# Fitting a nanobody to an S-adenosylmethionine decarboxylase proenzyme

A tyrosine sits on a helix of the S-adenosylmethionine decarboxylase proenzyme from Candidatus Amesbacteria, with a glutamate about a turn away on either side. Arginines follow along the helix, and nearby loops mix hydrophobic and charged side chains.

Target sequence: MQKTSSLPDKPFTQHFVIWVYKPKVMPKTETEVVYLLSELCRRLNLTLISTVVNLFSPHGITAAAILSQSHLVIHTWPEREYLRVDLVICVKQEHDTVERELSIIFEPEMIMVTA

Starting nanobody: DVQLVESGGGLVQAGGSLRVSCAASGRTLSDYDMGWFRQAPGKEREFVAAIRWSNDDTYYADSVKGRFTISRDSAKNTVYLQMNSLKPEDTAVYYCAALNPRRSLLGLFRGRADYWGQGTQVTVSS

Modelled complex:
Amino acid sequence: MQKTSSLPDKPFTQHFVIWVYKPKVMPKTETEVVYLLSELCRRLNLTLISTVVNLFSPHGITAAAILSQSHLVIHTWPEREYLRVDLVICVKQEHDTVERELSIIFEPEMIMVTA
Amino acid sequence: DVQLVESGGGLVQAGGSLRVSCAASGRTLSDYDMGWFRQAPGKEREFVAAIRWSNDDTYYADSVKGRFTISRDSAKNTVYLQMNSLKPEDTAVYYCAALNPRRSLLGLFRGRADYWGQGTQVTVSS
């Protein structure tokens, strides 16, 4: 049996999975998704370091961002009027803050935030 | 209660340069995300460039990157679009737009803005 006092403290991490249904604004270009990642970071007080973006034919984007506070990924399914944000961070964020700020960005019919 | 007025449009030869300006009255532009759009005859209005109020980050359509520069002068309450290496396909009416930063700039890319100018014609001849 492992003694608890022999383990180093692990870093704090927080994992949000965010489901956005029928957003009024869906990113469609690389410029738009880079803006979106930057805006997400600004609203959640996170620092964007770099991005990788893939545009799928005929629809959809997958984009990943490296943050000072870990990373996030966005996936879009415009044909289903749907997108998902996976946010993994090493700083504390409140569920209600995440829900509110992403609702401002996307203006969705429904948003679900699980952590 | 905000009026945006574009100026500086005109006729220019391909390869030339032109600067268009957008002046605001009624409120300061330093509190708004600002954008430039253009509309060629028979085409839909398209995004050209944007500048963020909070840190002056800039964003450009792929078709103008490296050729156009958006900037602002808060003291003059004016936004500029410097257009270099102009091509005939840049011919359009150029519109200035302002968006309250509490709304997402992503909407601006879709032509959602709180205020629009009346436009200034830019014509690039071959």

All structures were computed, and each verdict on binding was a prediction from a modelled interface rather than a measurement. Residues are numbered sequentially along each chain, not by an antibody scheme. A script made each round's swaps on the running best, initially the starting nanobody, which had no reliable placement on the target.

## Round 1: R52→T

The first swap shortened the binder's R52, in CDR2, whose contacts were still undefined. Modelled with the target, the variant seemed no different as a binder, and R52 stayed. Threonine found no lasting partner.

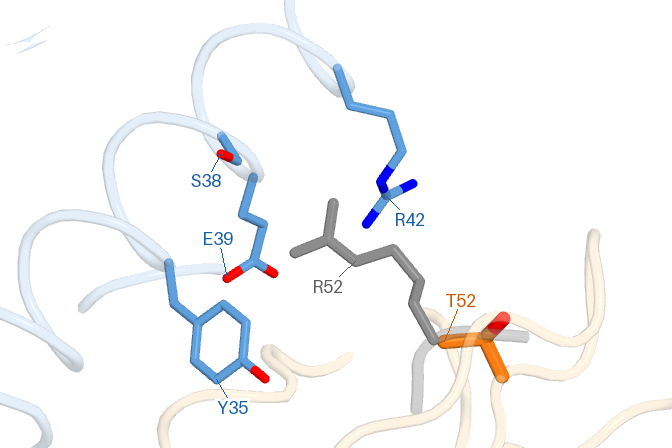
R52→T near target Y35, S38, E39 and R42, with the old side chain gray, the new one orange and target residues blue. These views use one predicted model apiece and draw its polar contacts as dashes; the text counts only contacts that most of the models share.

## Round 2: L105→A

The binder's L105, in CDR3, likewise had no assignable contacts. The alanine variant was predicted to perform better and became the running best. A pose emerged with A105 against target I105, binder D33 hydrogen-bonded to target Y35, and binder R52 engaging target S38 and E39. The smaller side chain may have let the loop settle in this particular arrangement.

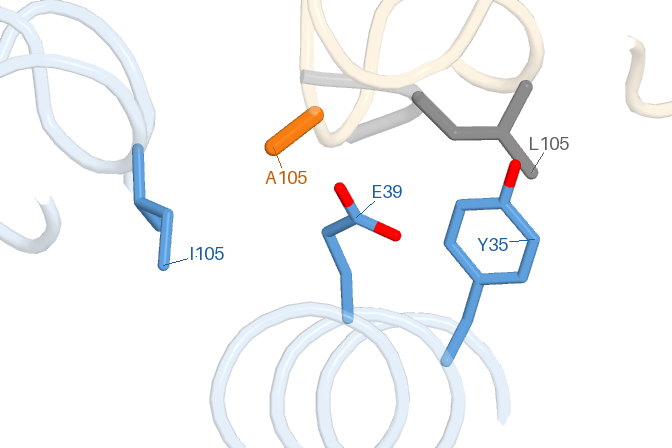
L105→A with target Y35, E39 and I105.

## Round 3: D33→N/A105→L/G107→F

In CDR1, D33 had bonded to target Y35; in CDR3, A105 had touched target I105 and G107 had lacked a steady partner. Owing to these swaps, the modelled complex strengthened greatly, and all were carried forward.

The pose shifted. N33 left the interface, the restored leucine lay against target Y35, and F107 covered target K24, V25 and E107. Binder R103 gained a salt bridge to target E107, while R52 moved from target S38 and E39 to R42. The new ring plausibly supplied a hydrophobic anchor, although this round alone could not apportion credit.

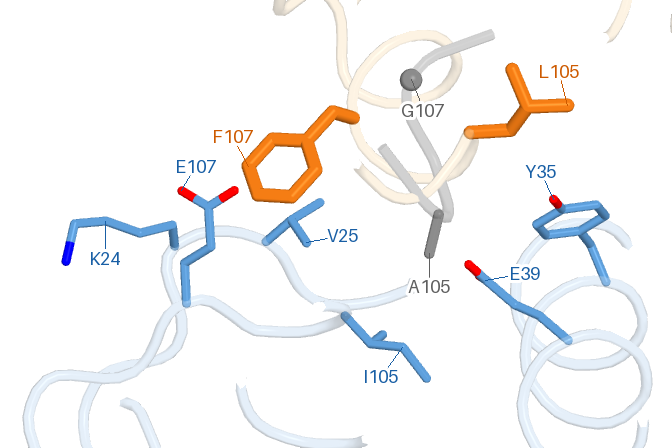
G107→F and A105→L with target K24, V25, Y35, E39, I105 and E107.

## Round 4: Y59→L/F109→R/R110→Y

Binder Y59 and F109 had both rested on target Y35, with F109 also meeting E32. R110 had lain along target V25 and K28 and formed a salt bridge with E32. Under these swaps, predicted binding was worse, and they were dropped.

L59 still touched Y35, R109 took over the salt bridge, and Y110 hydrogen-bonded to target E32 and the M26 backbone. Losing aromatic rings around Y35 may have outweighed these gains.

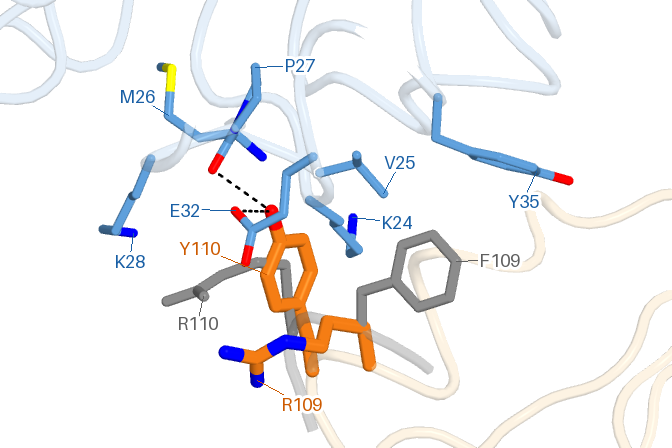
R110→Y and F109→R with target K24 through K28, E32 and Y35.

## Round 5: L105→M/F107→Y/R112→K

L105 had leaned on target Y35, F107 had covered target K24, V25 and E107, and R112 had hydrogen-bonded to the K24 backbone. In the modelled complex, the variant appeared a much weaker binder and was discarded.

M105 and Y107 kept those partners and added hydrogen bonds, whereas K112 only grazed K24. The contacts did not readily explain so large a decline.

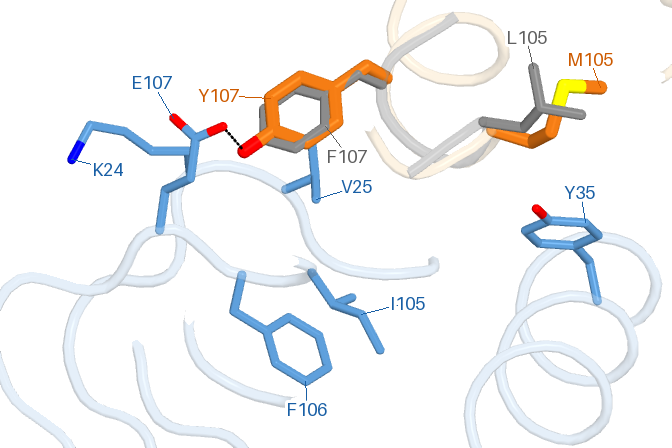
F107→Y and L105→M with target K24, V25, Y35 and I105 through E107.

## Round 6: R52→K/R102→A/S104→A

Binder R52 had lain against target R42, and R102 had bonded through its backbone to target R43. S104 had hydrogen-bonded to target E39 and touched I105. The variant was predicted to perform far worse than the running best, and no dependable pose remained. Loss of the serine hydroxyl was one possible cause, inseparable here from the other swaps.

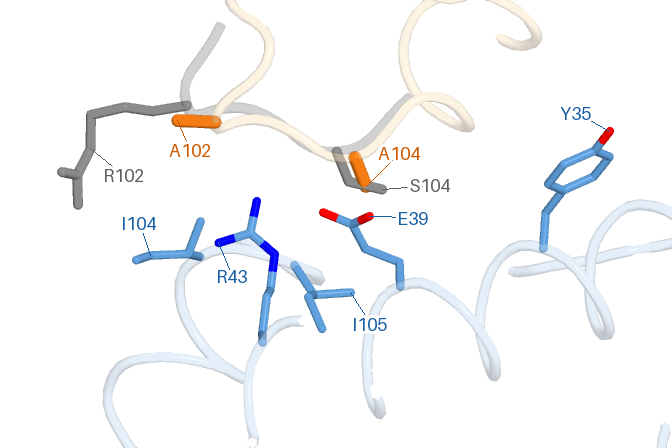
S104→A and R102→A with target Y35, E39, R43, I104 and I105.

## Round 7: R102→S/S104→A/F107→P

These CDR3 swaps replaced R102 beside target R43, S104 beside target E39, and F107 on the target's K24–V25 patch. With them, the computed complex weakened sharply and lost its defined pose, so none was kept. Proline removed the aromatic ring and may have distorted the loop, but S104→A, shared with the previous round, was also suspect.

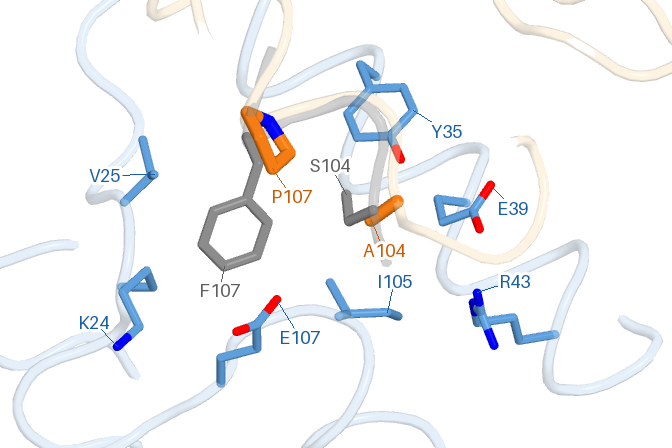
S104→A and F107→P with target K24, V25, Y35, E39, R43, I105 and E107.

## Round 8: R110→S

Binder R110 had paired with target E32 while lying against V25 and the like-charged K28. Under R110→S, predicted binding was essentially unaffected, and arginine stayed.

Serine merely brushed V25, while binder R52 gained a salt bridge to target E39. That adjustment, or relief of repulsion from K28, may have offset the lost pairing. A conspicuous salt bridge can thus be dispensable.

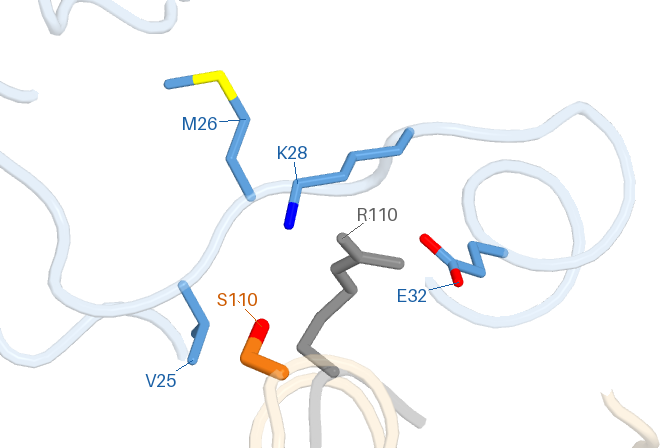
R110→S with target V25, M26, K28 and E32.

## Round 9: F107→G

This swap removed the binder ring that had covered target K24, V25 and E107. Modelled with the target, the variant seemed a far weaker binder, so F107 was retained. No reliable placement survived. The reversion isolated one swap from round 3 and supported phenylalanine as an anchor, since glycine offers no comparable surface and makes a loop more flexible.

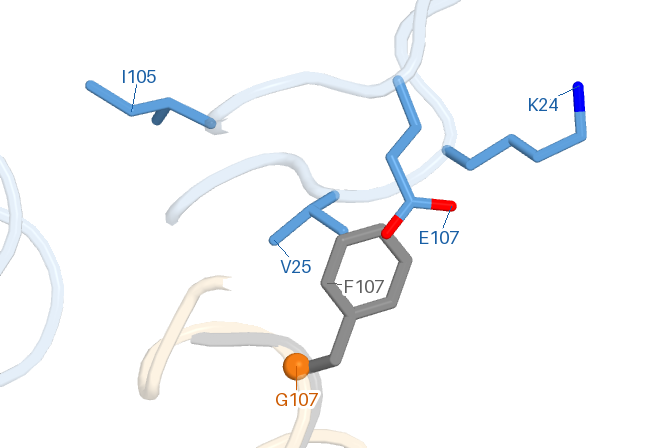
F107→G with target K24, V25, I105 and E107.

## Round 10: R52→Y

Binder R52 had rested against target R42 despite their shared positive charge. The variant was predicted to perform on par with the running best and was not adopted. Tyrosine lay against R42 and hydrogen-bonded to it. The apparently better pairing brought no net gain, suggesting that this position contributed little in that arrangement.

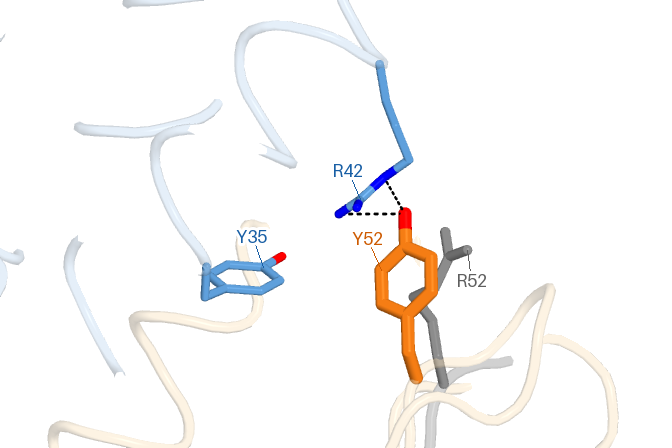
R52→Y with target Y35 and R42.

## Round 11: Y59→R/R102→F/R110→K

Y59 had touched target Y35, the R102 backbone had bonded to target R43, and R110 had met target V25, K28 and E32. Owing to the combined swaps, the modelled complex weakened greatly, and they were set aside.

F102 preserved the backbone bond and K110 the salt bridge to E32, but R59 scarcely reached Y35. Lost aromatic packing was a plausible cause, as in round 4, though Y59 was never changed alone.

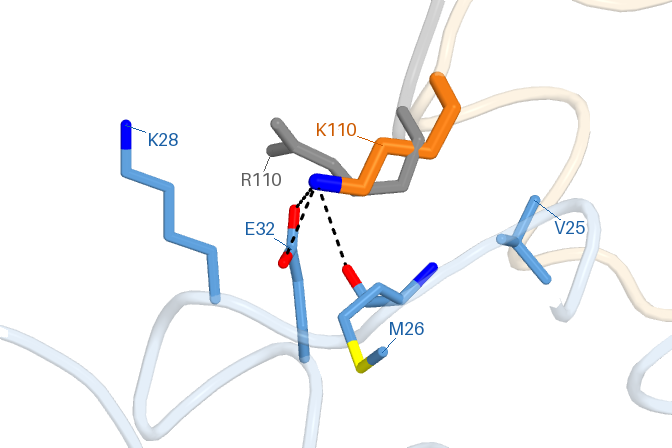
R110→K with target V25, M26, K28 and E32.

## Round 12: R102→D

This swap reversed the charge of binder R102, which had contacted target R43 through its backbone. Under R102→D, predicted binding was better, and the variant became the running best.

The backbone bond persisted, and aspartate formed no salt bridge of its own. Binder R52 moved onto target Y35, gaining a hydrogen bond to S38 and a salt bridge to E39, while binder S104 released target E39 and I105. A negative charge probably suited the neighbourhood of target R42 and R43, although the rearrangement may also have helped.

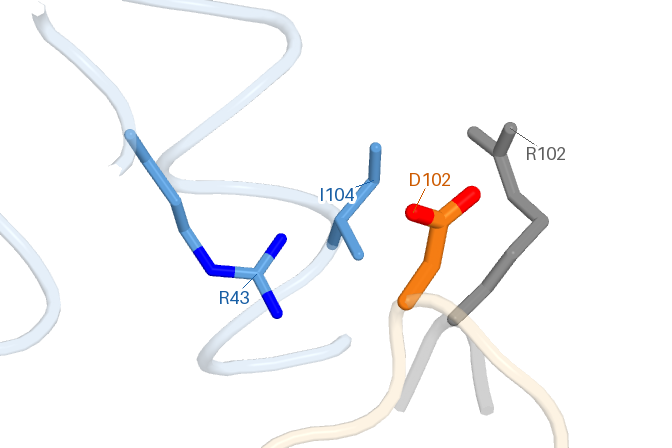
R102→D with target R43 and I104.

## Round 13: L105→D

Binder L105 had met target Y35 through both packing and a backbone hydrogen bond. In the modelled complex, the aspartate variant appeared a much weaker binder and was rejected. It had no settled pose. Alanine had served here in an earlier arrangement, so the cost of burying a charge seemed a likelier cause than size alone.

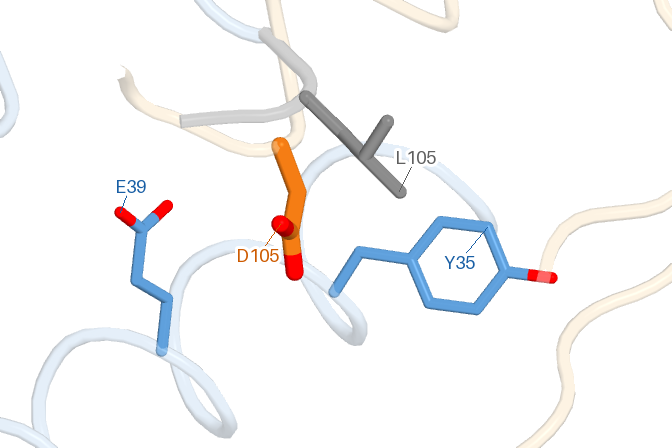
L105→D with target Y35 and E39.

## Round 14: R52→Y/F107→L/R112→K

R52 had engaged target Y35, S38 and E39, F107 had covered target K24, V25 and E107, and R112 had only skimmed K24. The variant was predicted to perform far worse than the running best, which stood.

Y52 turned to target R42, L107 held K24 and V25 but lost E107, and K112 remained marginal. Either the smaller anchor or the loss of R52's polar bonds, absent when round 10 tested tyrosine, could have mattered. R112→K, shared with round 5, could not be excluded.

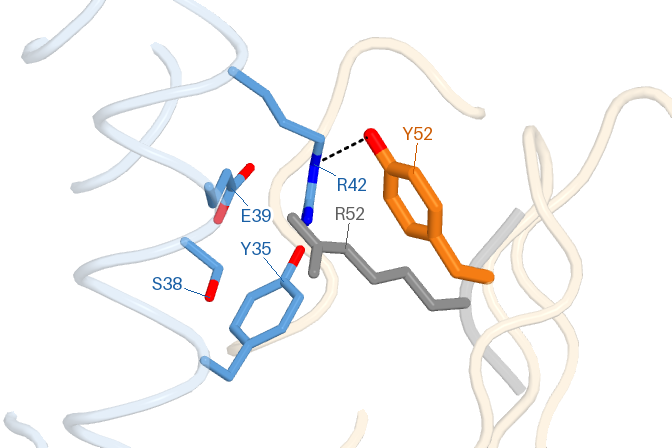
R52→Y with target Y35, S38, E39 and R42.

## Round 15: S54→A/L105→D/F107→I

S54, in CDR2, had grazed target R42, while L105 had rested on target Y35 and F107 on target K24, V25 and E107. With these swaps, the computed complex weakened severely and could no longer be placed reliably, so they were dropped. L105→D had done as much alone, leaving the other swaps' effects unknown.

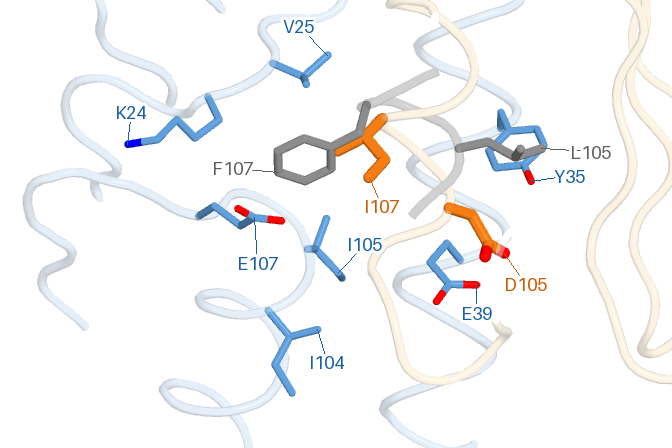
F107→I and L105→D with target K24, V25, Y35, E39, I104, I105 and E107.

## The resulting design: D33→N/R102→D/G107→F

The best design overall came from round 12. It had a confidently modelled interface and was predicted to bind far better than the starting nanobody.

Final sequence: DVQLVESGGGLVQAGGSLRVSCAASGRTLSDYNMGWFRQAPGKEREFVAAIRWSNDDTYYADSVKGRFTISRDSAKNTVYLQMNSLKPEDTAVYYCAALNPDRSLLFLFRGRADYWGQGTQVTVSS

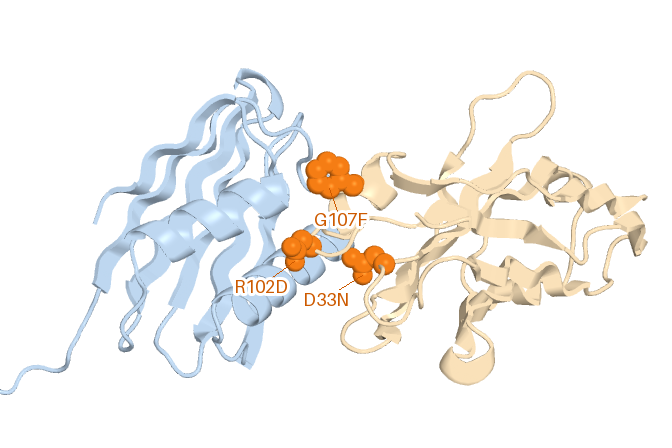
The final complex, with the target pale blue, the binder pale orange and side chains that differ from the start as orange spheres.

## What the target favored

The predictions favored hydrophobic CDR3 side chains spanning target Y35 and the loop around V25. The clearest preferences were phenylalanine at binder position 107 and an uncharged residue, here leucine, at 105. Binder Y59, L106 and F109 completed the packing around Y35, though none was tested alone.

Around this core, aspartate was preferred to arginine at binder position 102, near target R43. Binder R52, R103 and R110 paired with target E39, E107 and E32 respectively, although 52 and 110 had tolerated single swaps in earlier designs. The predictions argued against a carboxylate at 105 or glycine at 107 and, less certainly, against removing the binder's S104 hydroxyl or its aromatic rings around target Y35.